# Nanobody replacements against a putative bacterial gamma-glutamylcyclotransferase

Target sequence: MSTSAAFSVSFFEEDGIWAVHPEGASLSLSEVLHGDAVFVSGKLMDPTFAYKVTGRYVPFAAAIAKGFARGERGSGKKKMPILERKRGGIVLGVLLLDVSENDLQKLDAFEQVPELRERVSIRVTVGARERPAYTFLLKR

Starting nanobody (VHH): QVQLQESGGGLVQAGGSLRLSCAASGNVYSMIIMGWYRQAPGKEREFVAAIYMFGEIIYADSVKGRFTISRDNAKNTVYLQMNSLKPEDTAVYYCASIDNDYWGQGTQVTVSS

Folding the sequences together gives this model.
């Protein structure tokens, strides 16, 4: 991995969860399952890019959003990936963990909330567990 | 831009094995999730397996225990070892850089009874 920060992994074997975090900043299982979290499926899955948006290395884990599909809006160089509801669909992504209110403000700005998108709560799968998480959908 | 090239497909008898490869070239730095989907005639494309850059692996229920995904970062290559193949596994298999929405052209896998 070619990042500028040292990362470690905490493995919660019973739950099948691999939480990736900055060295020395591990999370408890309770923080992984119950803390504020954001599901992302685009550029924000890259830890370096997420750092550029939030100003810190946000911990994360692999996650799935069931009932969704990746889509696009626009054409050519103006194509924009979007997350759409779709019965029976799955989207593989990343769950950003230990998300602060400051982080949410910066993520909202990047996603152009409220002008383009809205931040909503959905259910995600992390390892063998399900939990709520925020994500960003185009406004209806 | 990433280009994905699949190989390893073919005809195999039920119970047999195949190993698919997917070589990535171009700007491969940010391929967070690599994986395999498949599409049988008349059906929608379905998820098979994925591997994250951090090592976590996800399988579709229909292939758990029979298929193994792996990743060789030095070669920028993702593999799908398919064992105990069934006629129901017959499909075109597509390699994908899931986070970038890049897809290979597909490789045919045909499992005869």
């Amino acid at each position: 991995m070619s990042t500028s920060a040292a990362f470690s992994v905490s493995f919660f074997e019973e739950d099948g969860i691999w939480a990736v975090h900055p060295e020395g900043a591990s999370l408890s299982l309770s923080e992984v399952l119950h803390g504020d979290a954001v599901f992302v499926s685009g550029k924000l899955m890259d830890p370096t890019f997420a750092y550029k948006v939030t100003g810190r290395y946000v911990p994360f884990a692999a996650a799935i959003a069931k009932g969704f599909a990746r889509g696009e809006r626009g054409s050519g160089k103006k194509k924009m990936p979007i997350l759409e509801r779709k019965r029976g669909g799955i989207v593989l992504g990343v769950l950003l963990l230990d998300v602060s209110e400051n982080d949410l403000q910066k993520l909202d700005a990047f996603e152009q909330v409220p002008e383009l998108r809205e931040r909503v709560s959905i259910r995600v799968t992390v390892g063998a567990r399900e939990r709520p998480a925020y994500t960003f959908l185009l406004k209806r | 831009q990433v280009q994905l090239q699949e190989s390893g497909g073919g005809l195999v008898q039920a119970g047999g094995s195949l190993r698919l490869s997917c070589a990535a070239s171009g700007n491969v730095y940010s391929m967070i999730i690599m994986g395999w989907y498949r599409q049988a005639p008349g059906k929608e494309r379905e998820f098979v397996a994925a591997i994250y850059m951090f090592g976590e692996i996800i399988y579709a229920d229909s292939v758990k225990g029979r298929f193994t995904i792996s990743r060789d970062n030095a070669k920028n290559t993702v593999y799908l070892q398919m064992n105990s193949l069934k006629p129901e596994d017959t499909a075109v298999y597509y390699c994908a850089s899931i986070d970038n929405d890049y897809w290979g052209q597909g490789t045919q896998v045909t499992v005869s009874s």

The site on this putative gamma-glutamylcyclotransferase was largely hydrophobic. It centered on strand residues A62, A63, I64, I90, L92, G93 and V94, with W18, V20 and F60 toward one side and helical M45, loop residues S41 and D46, and R70 toward another.

The complexes here were modeled, and every binding outcome is a prediction rather than a measurement. Numbering runs sequentially along each chain, without an antibody scheme. Each mutant was built on the working design, meaning the best so far, and compared with it.

## I32D/Y52K

Binder I32 in CDR1 rested against target M45 and D46. Y52 in CDR2 lay on target A62, G93 and V94 and hydrogen-bonded to the backbone of A63 and G93. With I32D/Y52K swapped in, the nanobody ended up a far weaker predicted binder.

No reliable pose emerged. An aspartate beside target D46 and a lysine on a nonpolar strand surface could each have been costly.

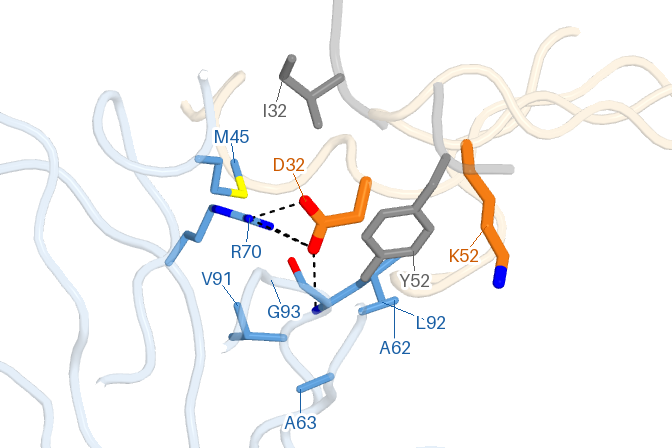
Y52K and I32D near target M45, A62, A63, L92 and G93, with old side chains gray, new ones orange and target residues blue. Here and below, any dashes link polar atoms that lie close in one sampled model; some don't hold up in repeat predictions, and the text doesn't count them.

## I33T/I58T

Binder I33 in CDR1 contacted target M45 and L92, while I58 in CDR2 contacted I64 and L92. The I33T/I58T variant seemed, in the model, to bind much less strongly.

Its placement was uncertain. Threonine keeps isoleucine's branching but is smaller and more polar, so the pair probably eroded the hydrophobic cover around target L92.

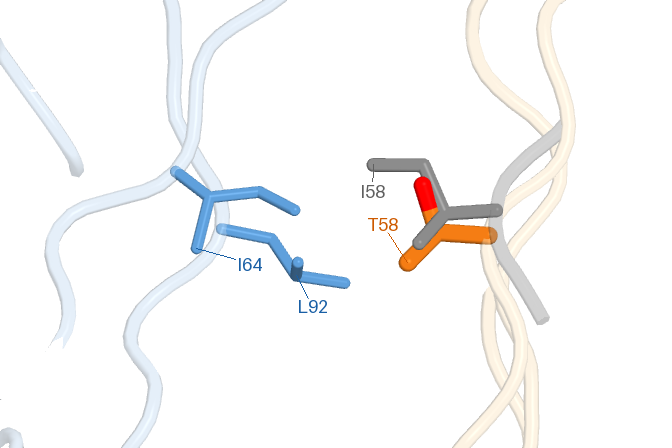
I58T beside target I64 and L92.

## I58T/D99L

This mutant replaced binder I58, on target I64 and L92, along with CDR3's D99, on target M45. I58T/D99L was expected to bind far less avidly than the working design.

It also lacked a dependable pose. A second setback involving I58T cast suspicion on that threonine, though it was never tested alone.

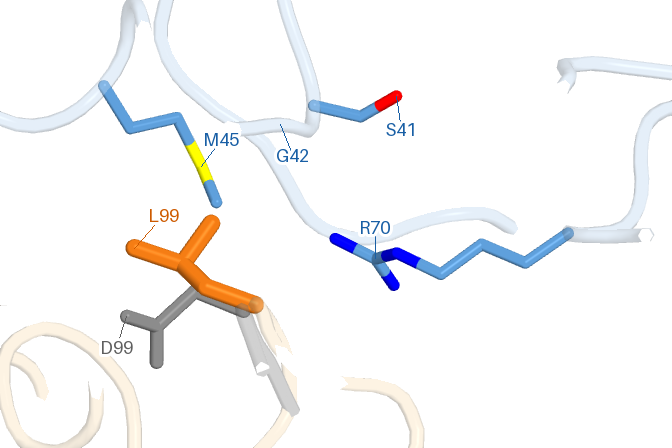
D99L overlaid on the earlier design's pose, with target S41, G42, M45 and R70.

## Y52Q/I58L

Binder Y52 supplied packing and backbone hydrogen bonds around target G93, and I58 bridged target I64 and L92. The main point about Y52Q/I58L was that it greatly weakened the predicted interaction.

The model could not settle on a complex. Glutamine can hydrogen-bond but has no flat ring, and leucine branches differently from isoleucine, so either might have spoiled the fit.

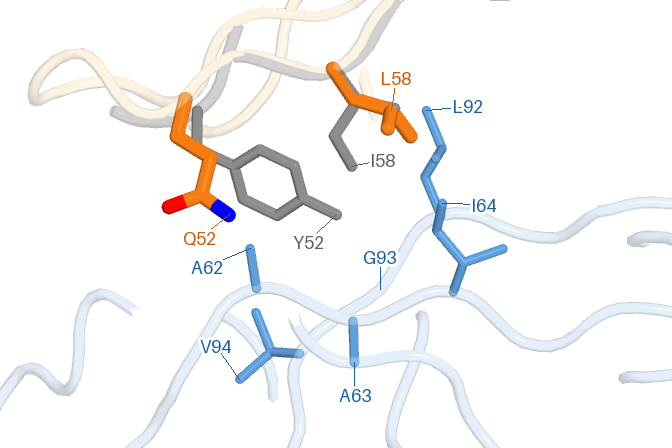
Y52Q and I58L overlaid on the earlier design's pose, with target A62, A63, I64, L92, G93 and V94.

## S30D/A50L

Binder S30 in CDR1 only grazed target D46, as A50 in CDR2 did target L92. Swapping in S30D/A50L gave a much weaker binder by prediction.

No trustworthy pose was available to inspect. Repulsion from target D46 and crowding at L92 were both plausible.

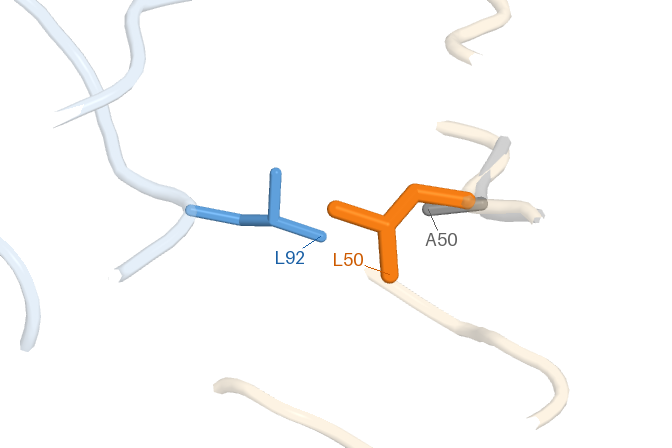
A50L overlaid on the earlier design's pose, next to target L92.

## Y29K/A50T

Binder Y29 in CDR1 had no consistent target contact, and A50 just reached target L92. Y29K/A50T appeared to bind far less strongly in the computed complex.

K29 made no lasting contact either. T50 packed against target L92, but binder I32 lost target D46 and framework F47 lost target I90. The larger residue at 50 may have nudged the binder away from those contacts.

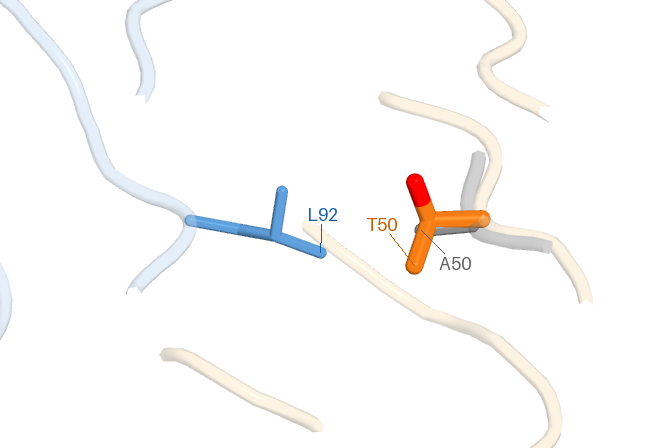
A50T next to target L92.

## M53N/E56A

In CDR2, binder M53 brushed target M1, and E56 lay against target W18 and A62. The M53N/E56A mutant was expected to bind more avidly, and it became the working design.

N53 had no stable contact. A56 kept target W18, while binder F54 picked up target A62. Removing a carboxylate from a nonpolar patch may have lowered the cost of burial and made room for F54, although M53N could also have contributed.

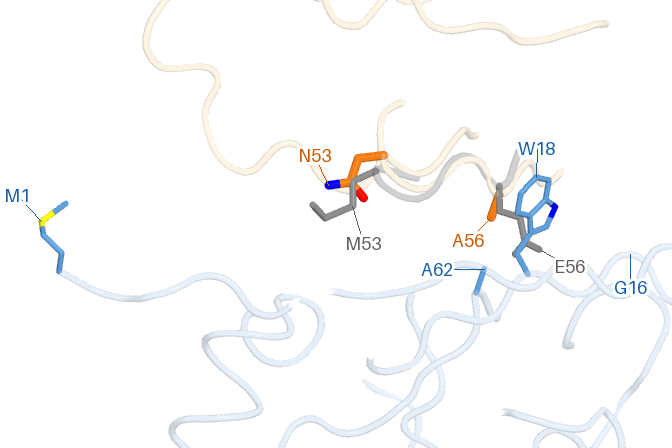
E56A and M53N with target M1, G16, W18 and A62.

## I33L/Y52V

Binder I33 sat on target M45 and L92, and Y52 on the strands around target A62 and G93. I33L/Y52V sharply weakened the modeled interaction.

The binder shifted. L33 traded target M45 for G93, and V52 touched A62 and V94 without the backbone hydrogen bonds. Binder F54 left target F60 and A62 for F7, and binder I57 settled on target W18. Tyrosine had probably helped hold the loop in register.

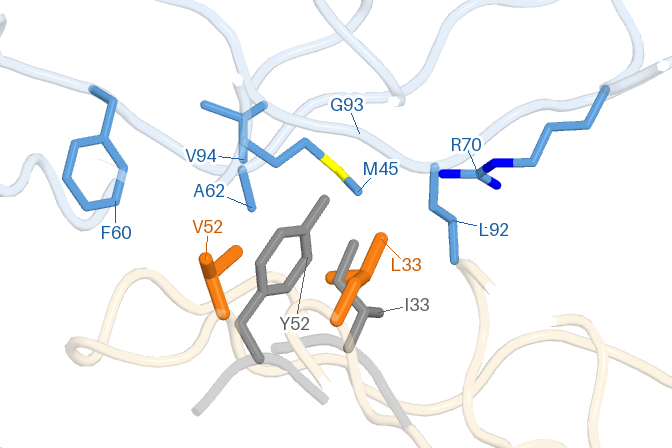
Y52V and I33L with target M45, F60, A62, R70, L92, G93 and V94.

## Y29S/I57T

Binder Y29 had no persistent contact, and I57 in CDR2 skimmed target W18. With Y29S/I57T in place, the nanobody ended up a stronger predicted binder, and both replacements were carried forward.

S29 stayed clear of the target and T57 still skimmed W18, so the contacts did not explain the gain.

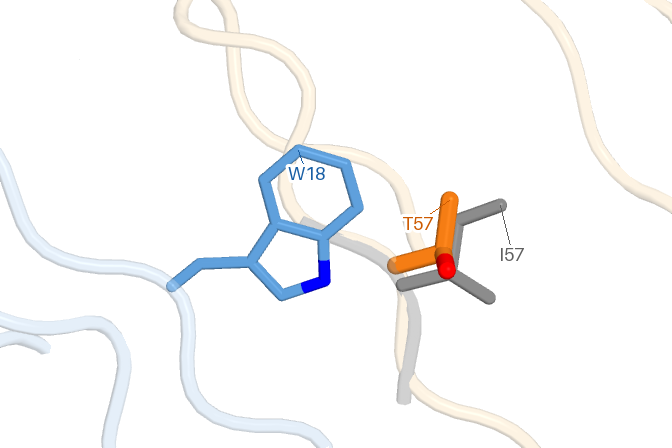
I57T beside target W18.

## I33L/I98V

Binder I33 leaned on target M45 and L92, while I98 in CDR3 now only brushed R70 and L92. This variant seemed to bind less strongly than the working design in the model.

L33 kept both partners, V98 brushed only target R70, and binder D101 came close to the like-charged target E72. That repulsion or a subtly poorer fit could have accounted for the loss.

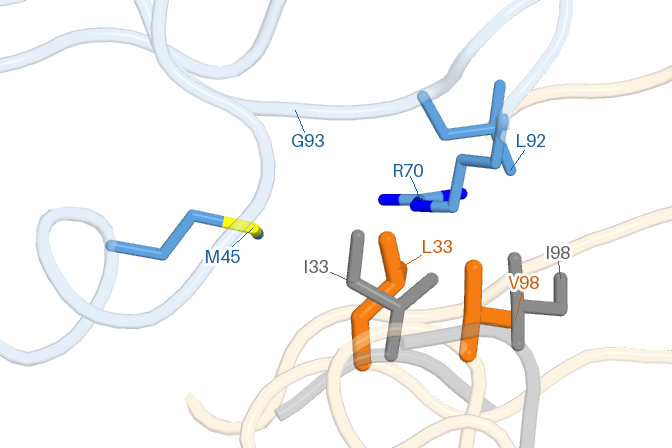
I33L and I98V with target M45, R70, L92 and G93.

## T57K/D101G

Binder T57 made glancing contact with target W18, and CDR3's D101 had no steady partner in the working design. T57K/D101G was expected to bind about as avidly, so the working design stayed.

K57 still grazed target W18 and G101 made no regular contact, suggesting that both positions were peripheral.

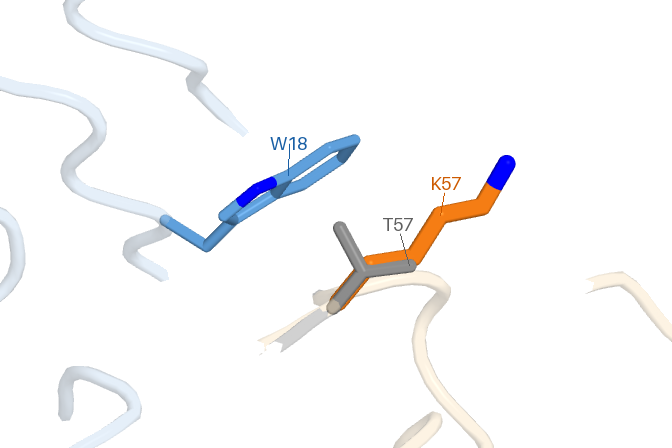
T57K beside target W18.

## I58V/D99N

Binder I58 covered target I64 and L92, and D99 met target M45. The upshot of I58V/D99N was that it left the predicted interaction essentially alone, and it was not kept.

V58 and N99 retained the same partners. Both replacements were conservative in shape, although opposing effects might have canceled.

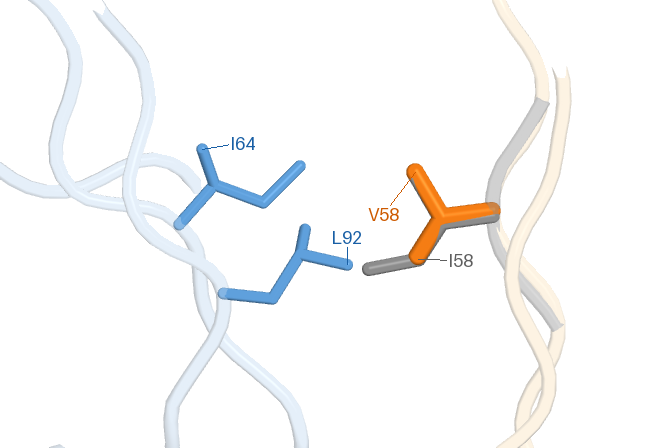
I58V beside target I64 and L92.

## Y52I/I98V

Binder Y52 was still bonded to the backbone of target A63 and G93, with I98 lightly touching R70 and L92. Swapping in Y52I/I98V produced a far weaker predicted binder.

No convincing pose remained. I98V had done less damage when paired with I33L, which pointed toward the loss of tyrosine's ring and hydroxyl.

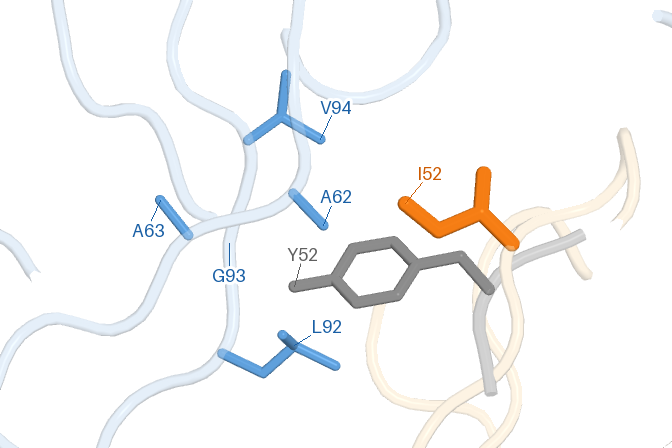
Y52I with target A62, A63, L92, G93 and V94.

## I98P/D99N

Binder I98 lay at the fringe of target R70 and L92, and D99 rested on target M45. I98P/D99N appeared to bind more strongly in the model and became the working design.

P98 only grazed target L92. N99, however, hydrogen-bonded to the backbone of target S41 and L92, packed against M45 and R70, and bonded to R70 through its own backbone. Binder A50 gained packing on target L92 as I58 lost it. Asparagine had not formed this network alongside I58V, so proline may have shaped CDR3 to present the amide.

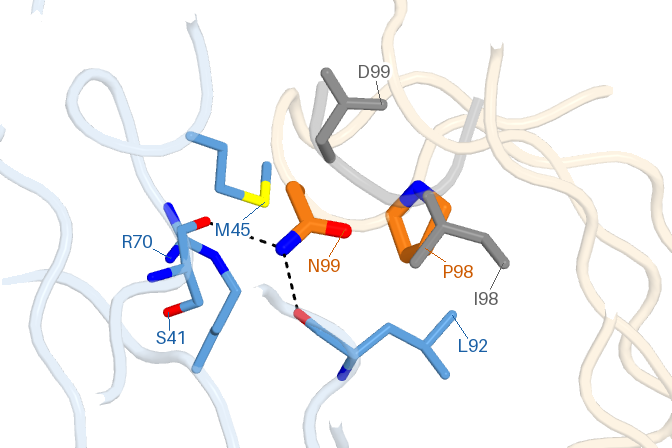
D99N and I98P with target S41, M45, R70 and L92.

## I33L/N99L

Binder I33 spanned target M45 and L92, and N99 held its hydrogen bonds to S41, L92 and R70. The I33L/N99L mutant was expected to bind less avidly.

L33 lost target M45, and L99 packed on G42 and M45 with no hydrogen bonds. Binder I58 regained target L92, but A50 lost it and Y52 lost target V94. Nonpolar packing apparently could not make up for the amide, though I33L may have shared the blame.

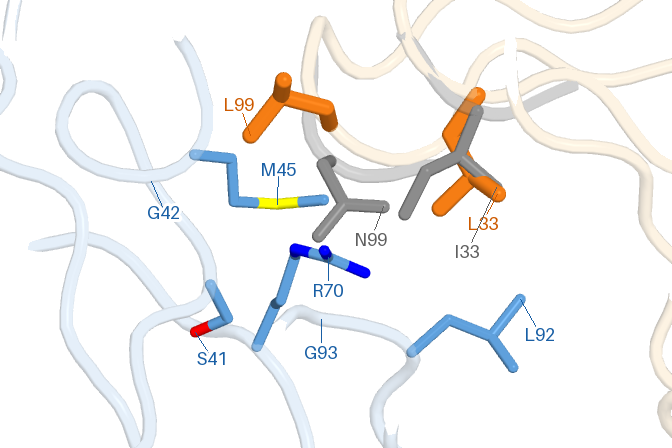
N99L and I33L with target S41, G42, M45, R70, L92 and G93.

## I32Y/N99Y

Binder I32 touched target M45 and D46, while N99 linked target S41, R70 and L92. Together, I32Y/N99Y weakened the computed interaction.

Y32 hydrogen-bonded to target D46 but gave up M45. Y99 still packed on target M45 and R70 but made none of asparagine's hydrogen bonds, a loss that likely outweighed the gain at D46.

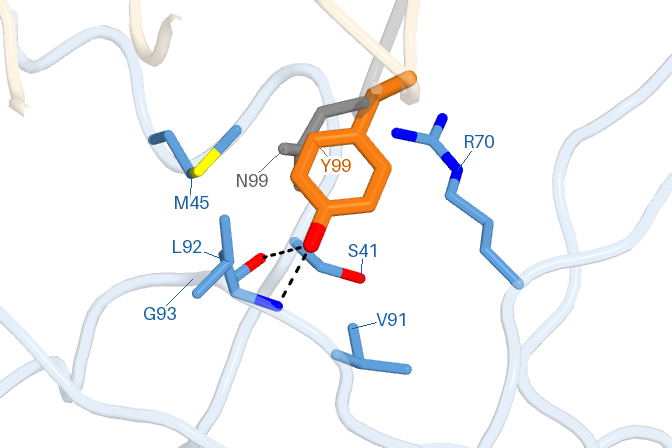
N99Y with target S41, M45, R70, V91, L92 and G93.

## Y52W/N99F

Binder Y52 hydrogen-bonded to the backbone of target A63 and G93, and N99 to that of S41 and L92. With Y52W/N99F, the nanobody ended up a weaker predicted binder.

W52 packed on target A62, I64 and L92, keeping the G93 bond but losing the one to A63. F99 lay on target G42, K43 and M45 and retained only the backbone bond to R70. Binder I33 and F54 gained target G93 and W18, respectively, but the extra packing seemingly did not repay the lost hydrogen bonds.

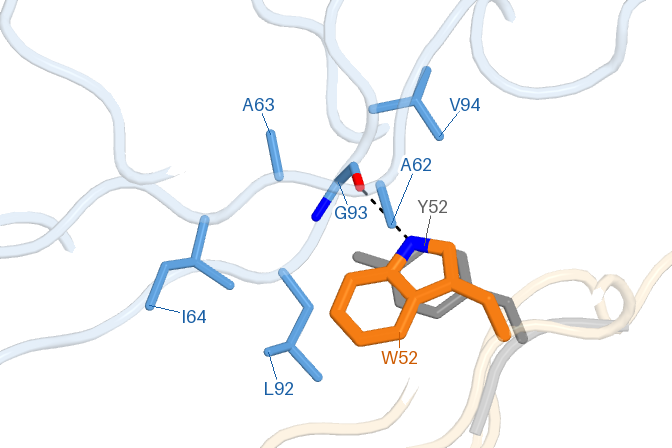
Y52W with target A62, A63, I64, L92, G93 and V94.

## The final design and what the predictions favor

The best design combined Y29S/M53N/E56A/I57T/I98P/D99N. Its interface was modeled with confidence, and it was predicted to bind far better than the starting nanobody.

Final sequence: QVQLQESGGGLVQAGGSLRLSCAASGNVSSMIIMGWYRQAPGKEREFVAAIYNFGATIYADSVKGRFTISRDNAKNTVYLQMNSLKPEDTAVYYCASPNNDYWGQGTQVTVSS

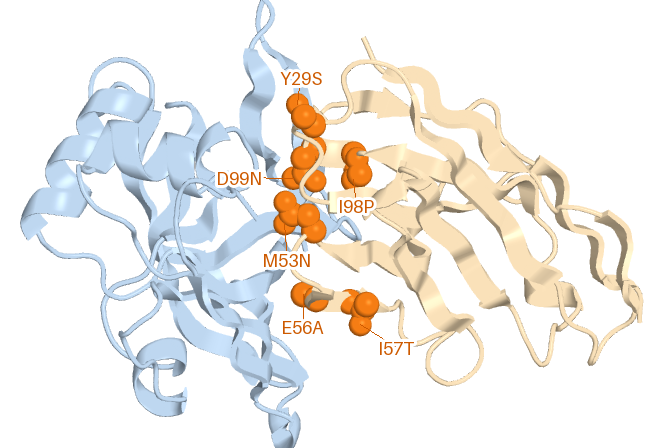
The whole final complex, with the target pale blue, the binder pale orange and side chains that differ from the start as orange spheres.

All replacements came in pairs, so preferences at single positions remain inferences. The predictions favored a hydrophobic face carrying well-placed hydrogen bonds to the target's backbone. Binder Y52 supplied bonds to target A63 and G93, and N99, preceded by P98, supplied those to target S41 and L92. Around them, binder I32 and I33 covered target M45, F47 covered I90 and L92, and F54 covered M1, V20, F60 and A62. Binder position 58 suited isoleucine or valine against target I64, and alanine suited both 50 and 56.

The predictions argued against replacing binder Y52, especially with a nonaromatic residue, and against bulky hydrophobic side chains at 99. Mutants that enlarged A50, put leucine at 33, put threonine at 33 or 58, or added an acid near target D46 also fared worse. Binder positions 57 and 101 looked more forgiving, although D101 remained near the like-charged target E72 in the final model.